An asparagine sits among leucines on a helical face of this target, a rubrerythrin from a candidate-phylum bacterium. Beside it runs a loop of mostly hydrophobic residues that ends in a glutamine and a glutamate.

Target: MNIYRCTICGEASIAEKRPSDCPLCGAKKRYIKELEKVKGDDLFVVKKLSDESKKNLLLALNMETYNASFYKCASVNGDVETVKAVFKRLAKVAREHADIARKFLGLDPIILQEEECSLVSAENLQKAAVRCLEAVEFYKKAATEARESKISTFFKAMIDAEEEGGIVAKKMLNSGNQ

Starting binder: NSSNSAGGGGTPFERLKNAIRADLRKEVKEIFKAINASTDVDEMEQLWKLKQATIALIKEVKALQ

Predicted starting complex, target first:
């Protein structure tokens, strides 16, 4: 048994092998390190945030909380239980992405808004695929604009996480899943 | 009073709370759009804080007895 730490969100996990992705924020294996190889408690401390990065972090925070609220609705209100379980995971991940953004900004803990969704799980999957695609495009642009190493790394990690979410949503739609 | 249940569900007080929360949810949506449209970082942060306060108010109204 080893202790691993995600260098994106700071979540620790206990596993026999390095996880393929962070169980909390979805960051890929390359961002997960053995705890003894990760130093410092300044994960979200950036000496000087540029106005470009502050803007993009606020946009990410706005987008991720909006998506988290939708995913939470879809986790409770749908007609396919396996799809609702996926939305529970997507909601948790989106909330964690928002929490990272607010920590970089030094803002208070997030209060999620109430949101609407469909009672038909397939419609929610279609909307999720679109939201994940839009998030990928946003994070690609934001990553090119970030001059701070920690901010650029966060935005790059989010590209991968949102691509995976989109793939999952599309796969469940195409399989006609139960 | 049977007219209360026929007119929209719930008591007059519950219907009022629902109407207030509906108006506040519209405000949250407008603030969301305003953040996305802004190019001023200080304005965006103020709008974000306003959005959070408005969401908190929705929850308080829901909890009123």
């Amino acid at each position: 048994m080893n202790i691993y730490r995600c260098t994106i969100c700071g979540e620790a996990s206990i596993a026999e092998k390095r996880p393929s992705d962070c169980p909390l924020c979805g960051a890929k294996k390359r961002y997960i390190k053995e705890l003894e190889k990760v130093k410092g408690d300044d994960l979200f401390v950036v000496k000087k945030l540029s106005d470009e990065s502050k803007k993009n972090l606020l946009l990410a925070l706005n987008m991720e909380t909006y998506n988290a609220s939708f995913y939470k609705c879809a986790s409770v209100n749908g007609d396919v239980e396996t799809v609702k379980a996926v939305f529970k995971r997507l909601a948790k991940v989106a909330r964690e992405h928002a929490d990272i953004a607010r920590k970089f900004l030094g803002l208070d803990p997030i209060i999620l808004q109430e949101e609407e969704c469909s009672l038909v799980s397939a419609e929610n999957l279609q909307k999720a695929a679109v939201r994940c695609l839009e998030a990928v495009e946003f994070y690609k642009k934001a990553a090119t604009e970030a001059r701070e190493s920690k901010i650029s790394t966060f935005f790059k990690a989010m590209i991968d996480a949102e691509e995976e979410g989109g793939i999952v949503a599309k796969k469940m739609l195409n399989s006609g899943n139960q | 009073n049977s007219s209360n249940s026929a007119g929209g569900g719930g008591t007059p007080f519950e219907r009022l709370k629902n109407a207030i929360r509906a108006d506040l949810r519209k405000e949250v949506k407008e603030i969301f759009k305003a953040i996305n449209a802004s190019t001023d970082v200080d304005e965006m942060e103020q709008l974000w804080k306003l959005k959070q306060a408005t969401i908190a108010l929705i929850k308080e109204v829901k909890a009123l007895q």

That asparagine is the target's N62. The binder meets the site with two helices, the first lying against N62 and Y66, the second reaching from D51 to the loop spanning L107 to E114. All structures and binding changes here are computed by a prediction model, not measured. Each design applies swaps to the incumbent, the best binder so far, which is replaced only when beaten.

## Design 1

Is predicted binding lower or higher after K51Y/Q52I?

Much lower. In the incumbent's second helix, K51 hydrogen-bonds to the target's N62 and Q52 to the backbone of its I111. The variant has no reliable placement on the target. Isoleucine's side chain cannot hydrogen-bond, but neither swap can be singled out here.

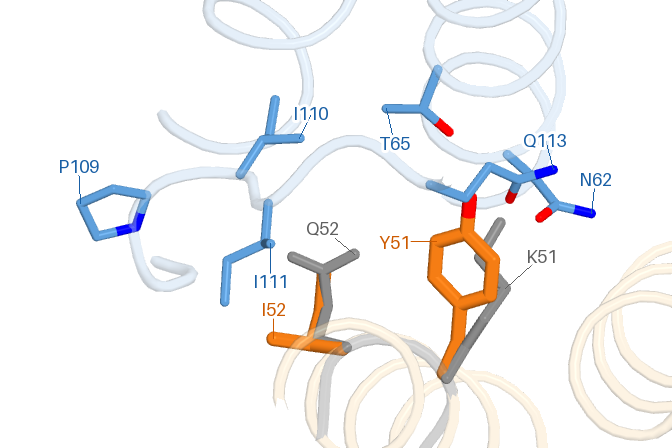
K51Y/Q52I laid onto the earlier pose near the target's N62 and I111, with old side chains gray, new ones orange and target residues blue. The close-ups each come from a single predicted structure, whose polar contacts are dashed; the text follows the consensus of the predictions, so the two can differ.

## Design 2

Any predicted binding penalty from I35V/W48F/K59R?

None; it's a bonus, and this becomes the incumbent. Where W48 lay against the target's L61 and T65, F48 meets L61, N62 and I110, so the smaller ring may fit better between helix and loop. V35 still touches the target's N62, and R59 keeps contact with I111 despite nearing the target's positive K72. The credit cannot be divided.

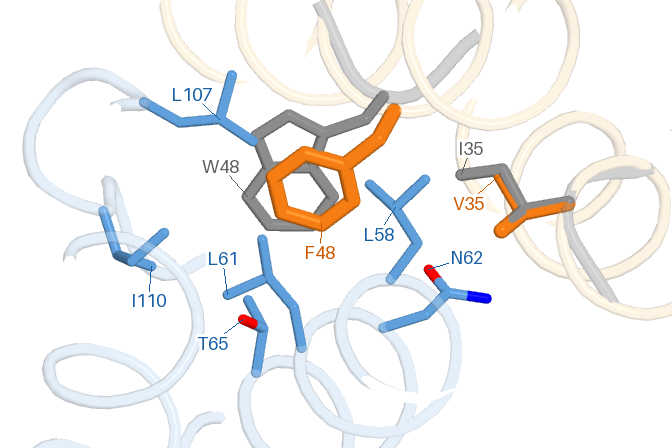
W48F and I35V with the target's L61, N62, T65 and I110.

## Design 3

If we swap in F32I, is the binder expected to hold on any differently?

Yes, it loses hold badly. F32, in the first helix, rests on the target's N62 and Y66 and makes a backbone hydrogen bond to N62. With isoleucine, the model finds no convincing arrangement. A branched side chain probably cannot replace the ring's broad surface.

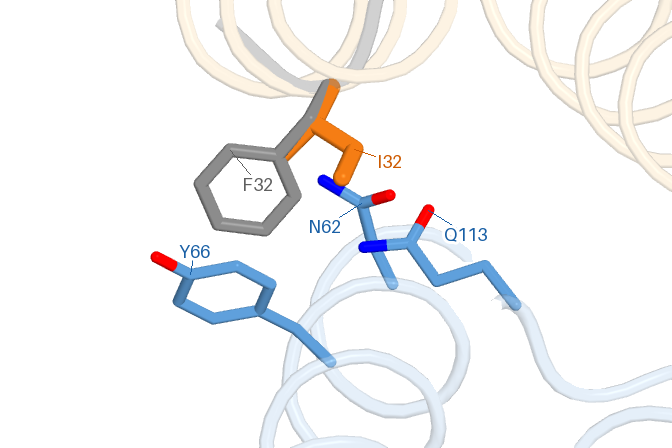
F32I with the target's N62, Y66 and Q113.

## Design 4

Does F32H/M44W/Q52W lower or raise modelled binding?

It lowers it sharply. These swaps disturb F32 against the target's Y66, M44 against its K55, L58 and L59, and Q52 at its I111 backbone. No dependable pose emerges, so the more polar histidine and both bulky tryptophans remain suspects.

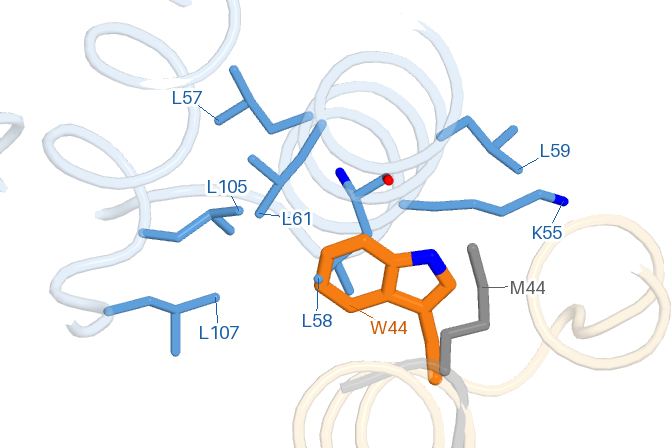
M44W laid onto the earlier pose, with the target's K55, L58 and L59.

## Design 5

Does R25H carry a predicted binding penalty?

Yes, a large one. R25, in the first helix, forms a salt bridge with the target's E114. Histidine, shorter and mostly uncharged, merely rests against that glutamate. The lost charge pairing may contribute to the drop.

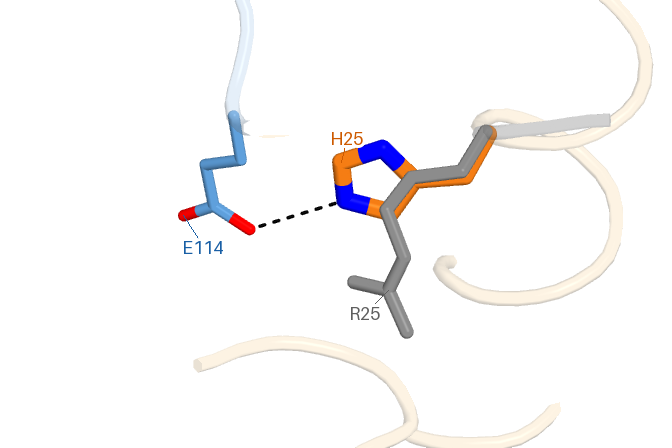
R25H with the target's E114.

## Design 6

With K51Y alone, does the modelled grip change?

Yes, it weakens greatly. The tyrosine lies against the target's T65 and hydrogen-bonds to the backbone of I111 and Q113. However, the lysine's bond to N62 disappears, as does a salt bridge from the binder's R21 to the target's E114. The new contacts apparently cannot compensate.

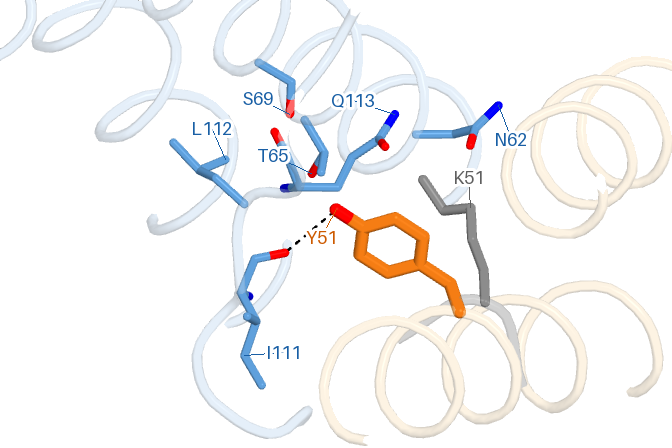
K51Y with the target's N62, T65, I111 and Q113.

## Design 7

Is binding predicted to be lower or higher after K33D/V35I?

Higher, giving a new incumbent. Position 35 regains its original isoleucine and still touches the target's N62, while the binder's F48 stops touching it. Position 33 has no lasting target contact as either lysine or aspartate. The contacts leave the gain unexplained.

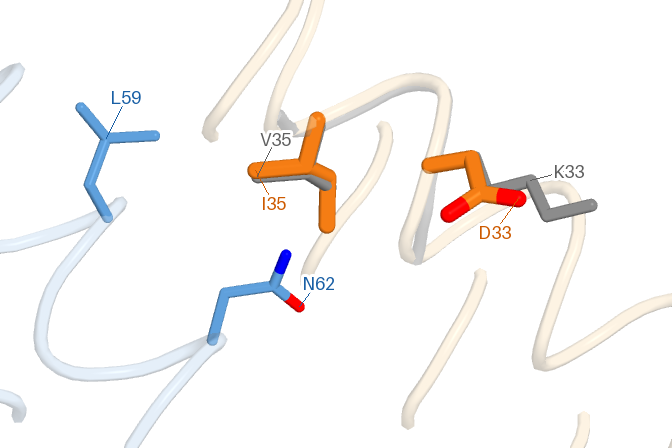
V35I and K33D with the target's L59 and N62.

## Design 8

Is there a computed cost to binding from R25Y/V41Y?

None, and no bonus either, so the incumbent stays. Y25 gives up the salt bridge to the target's E114 and leans on Q113. V41, early in the second helix, touched the target's D51, K54 and K55; Y41 leaves D51 and adds L58 and L105. New packing may offset the missing bridge, which is evidently not indispensable in every setting.

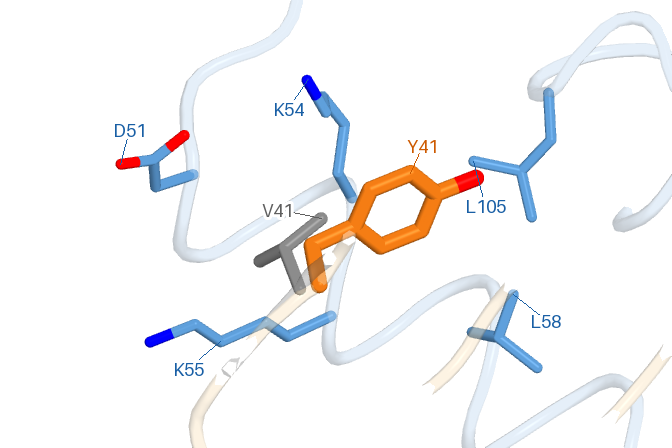
V41Y with the target's D51, K54, K55, L58 and L105.

## Design 9

If we swap in V41P, is the predicted hold any different?

Yes, it is far weaker. Proline touches the target's D51, K54 and K55 just as valine does, so the contacts offer no explanation. Its rigid backbone might alter how the second helix begins.

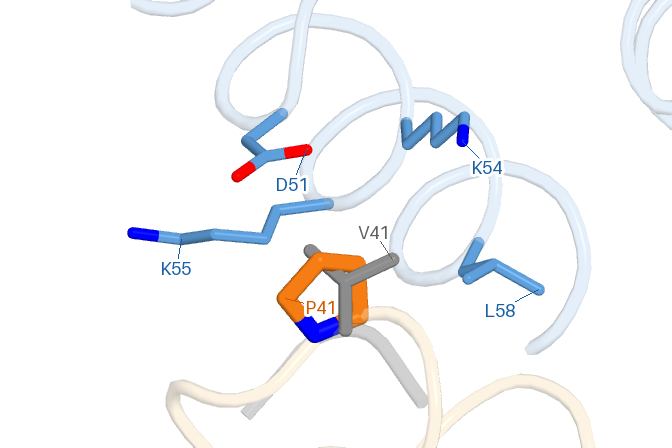
V41P with the target's D51, K54, K55 and L58.

## Design 10

Does expected binding fall or rise with I35L/V41D/I55Y?

It falls, and the binder takes a different pose. Previously I35 met the target's N62, V41 the patch around D51, and I55 the loop's I111 and Q113. None of the replacements keeps a steady contact. Aspartate might be repelled by the target's D51, though the other swaps could equally be responsible.

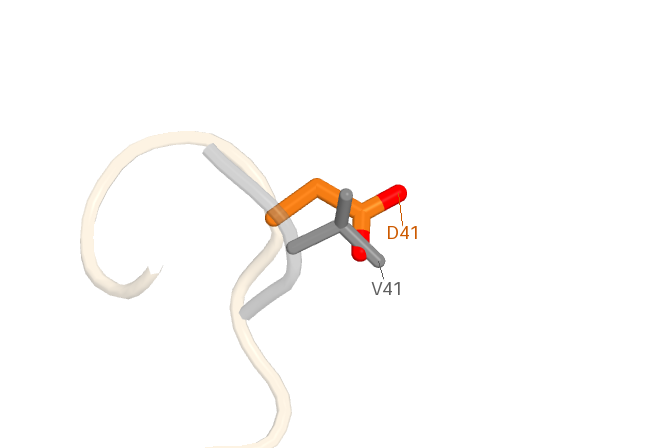
V41D, with the old binder laid onto the new pose and no target residue near enough to draw.

## Design 11

Any modelled binding penalty from T39S/V41P/R59K?

Yes, a heavy one. Position 39, in the binder's connecting loop, only grazes the target's K55 before and after. K59 preserves the arginine's contact with the target's I111 and its hydrogen bond to the L112 backbone. P41 loses contact with K55 and is the likeliest cause, given its effect alone.

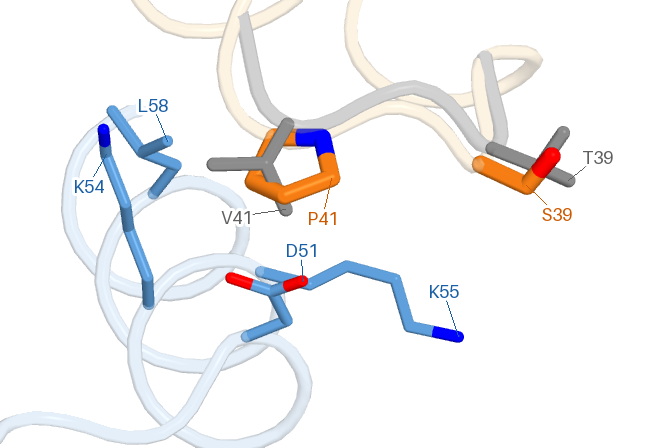
V41P and T39S with the target's D51, K54, K55 and L58.

## Design 12

With E27I swapped in, should the binder hold on any differently?

Yes, it is predicted to hold on better, and it becomes the incumbent. Neither residue at this first-helix position has a stable target contact. Removing a negative charge or changing the binder's own packing might help indirectly, but the contacts cannot say.

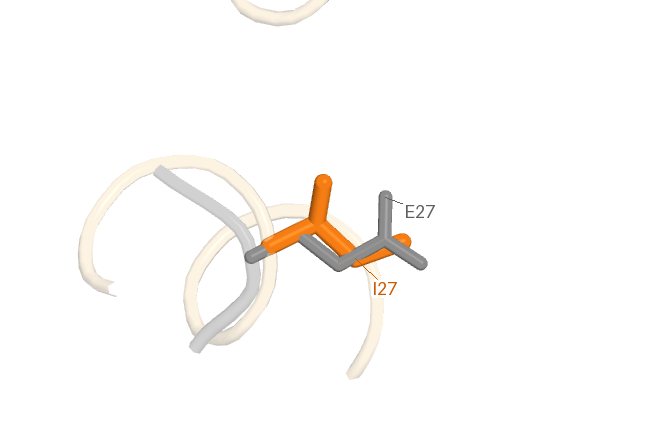
E27I, with no target residue near enough to draw.

## Design 13

Is computed binding lower or higher after N36T/Q52Y?

Far lower. T36 retains the hydrogen bond to the target's N62, but Y52 only packs against I111, without glutamine's bond to its backbone. The binder's F48 also leaves the target's I110, R59 leaves I111, and K51 loses a bond to T65. This suggests a disturbed fit along the loop, although Q52Y is not isolated.

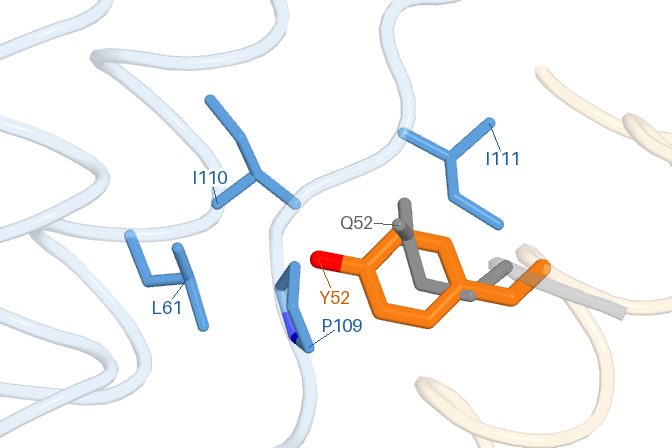
Q52Y with the target's L61, P109, I110 and I111.

## Design 14

Does F32V bring a penalty in predicted binding?

Yes, a steep one. Valine keeps the backbone hydrogen bond to the target's N62 but no longer packs against N62 or Y66. Together with F32I, this points to the ring's coverage as what matters.

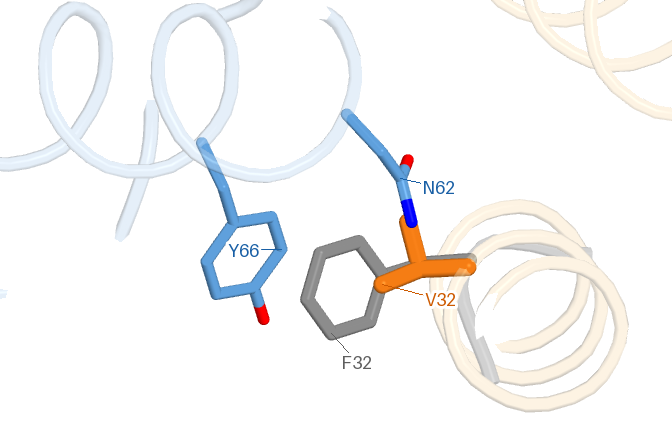
F32V with the target's N62 and Y66.

## Design 15

If we swap in M44Q/F48I/K62H, does the expected hold change?

Yes, it loosens. Polar Q44 only brushes the target's K55, L58 and L59, where methionine packed. I48 keeps the target's L61 and gains N62 but loses I110. The binder's K62 had a salt bridge to the target's E114, which H62 scarcely reaches. Any of these losses could matter.

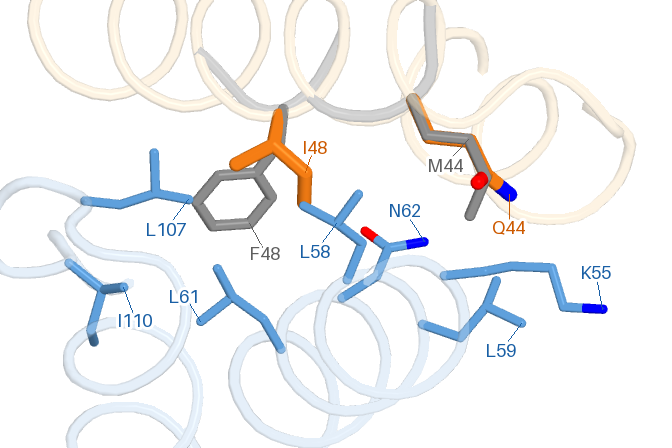
F48I and M44Q with the target's K55, L58, L59, L61, N62 and I110.

## Design 16

Is modelled binding lower or higher after I35F?

Lower. The ring extends from the target's N62 onto L58 and L59, but the binder's F32 loses its backbone bond to N62, and K51 its bond to T65. The added bulk probably nudges neighbouring residues out of place.

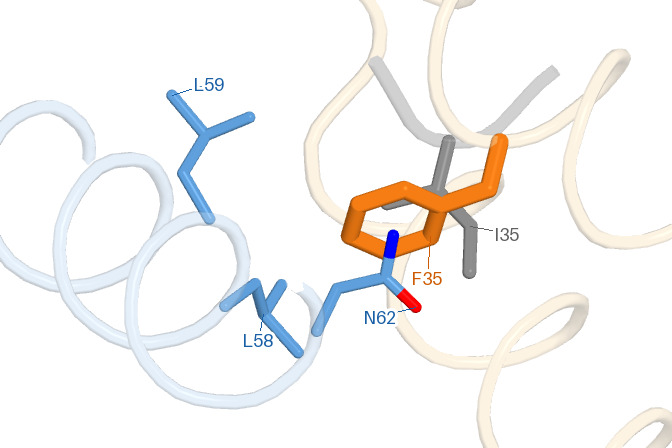
I35F with the target's L58, L59 and N62.

## What this target wants

The best binder is design 12, carrying E27I/K33D/W48F/K59R relative to the start. Its predicted binding is far better than the starting binder's, and its interface is modelled with confidence.

Final binder: NSSNSAGGGGTPFERLKNAIRADLRKIVKEIFDAINASTDVDEMEQLFKLKQATIALIREVKALQ

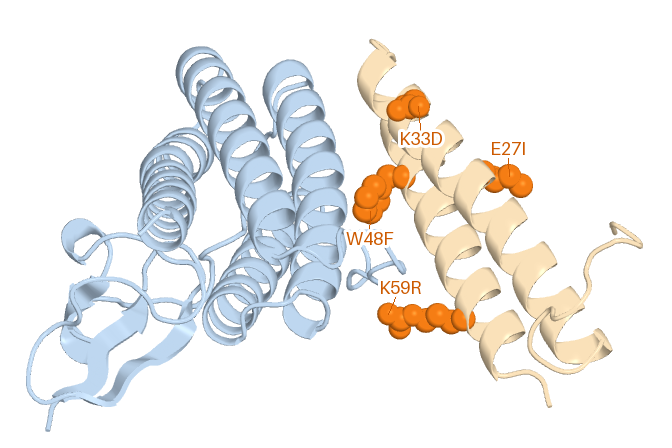
The whole final complex, with the target pale blue, the binder pale orange and side chains that differ from the start as orange spheres.

The predictions favor a binder that surrounds the target's N62, with hydrogen bonds from N36, K51 and the F32 backbone. Position 32 does best with phenylalanine, which also covers the target's Y66, and position 35 with a moderately sized branched side chain such as isoleucine.

Along the second helix, the favored design uses hydrophobic packing: V41 near the target's K54 and K55, M44 on L58 and L59, F48 on L61 and I110, and I55 on I111 and Q113. The binder's Q52 and R59 hydrogen-bond to the target loop's backbone, while its positive R21, R25 and K62 pair with the target's E114. The binder's I27 and D33 are worth keeping, though neither has an evident interface role.

The predictions argue against branched aliphatic residues at binder position 32, histidine at 25, phenylalanine at 35, proline at 41 and tyrosine at 51. Replacing Q52 or M44 also looks risky, although both change only alongside other swaps. Extra packing is a doubtful bargain when it costs the hydrogen bonds around the target's N62.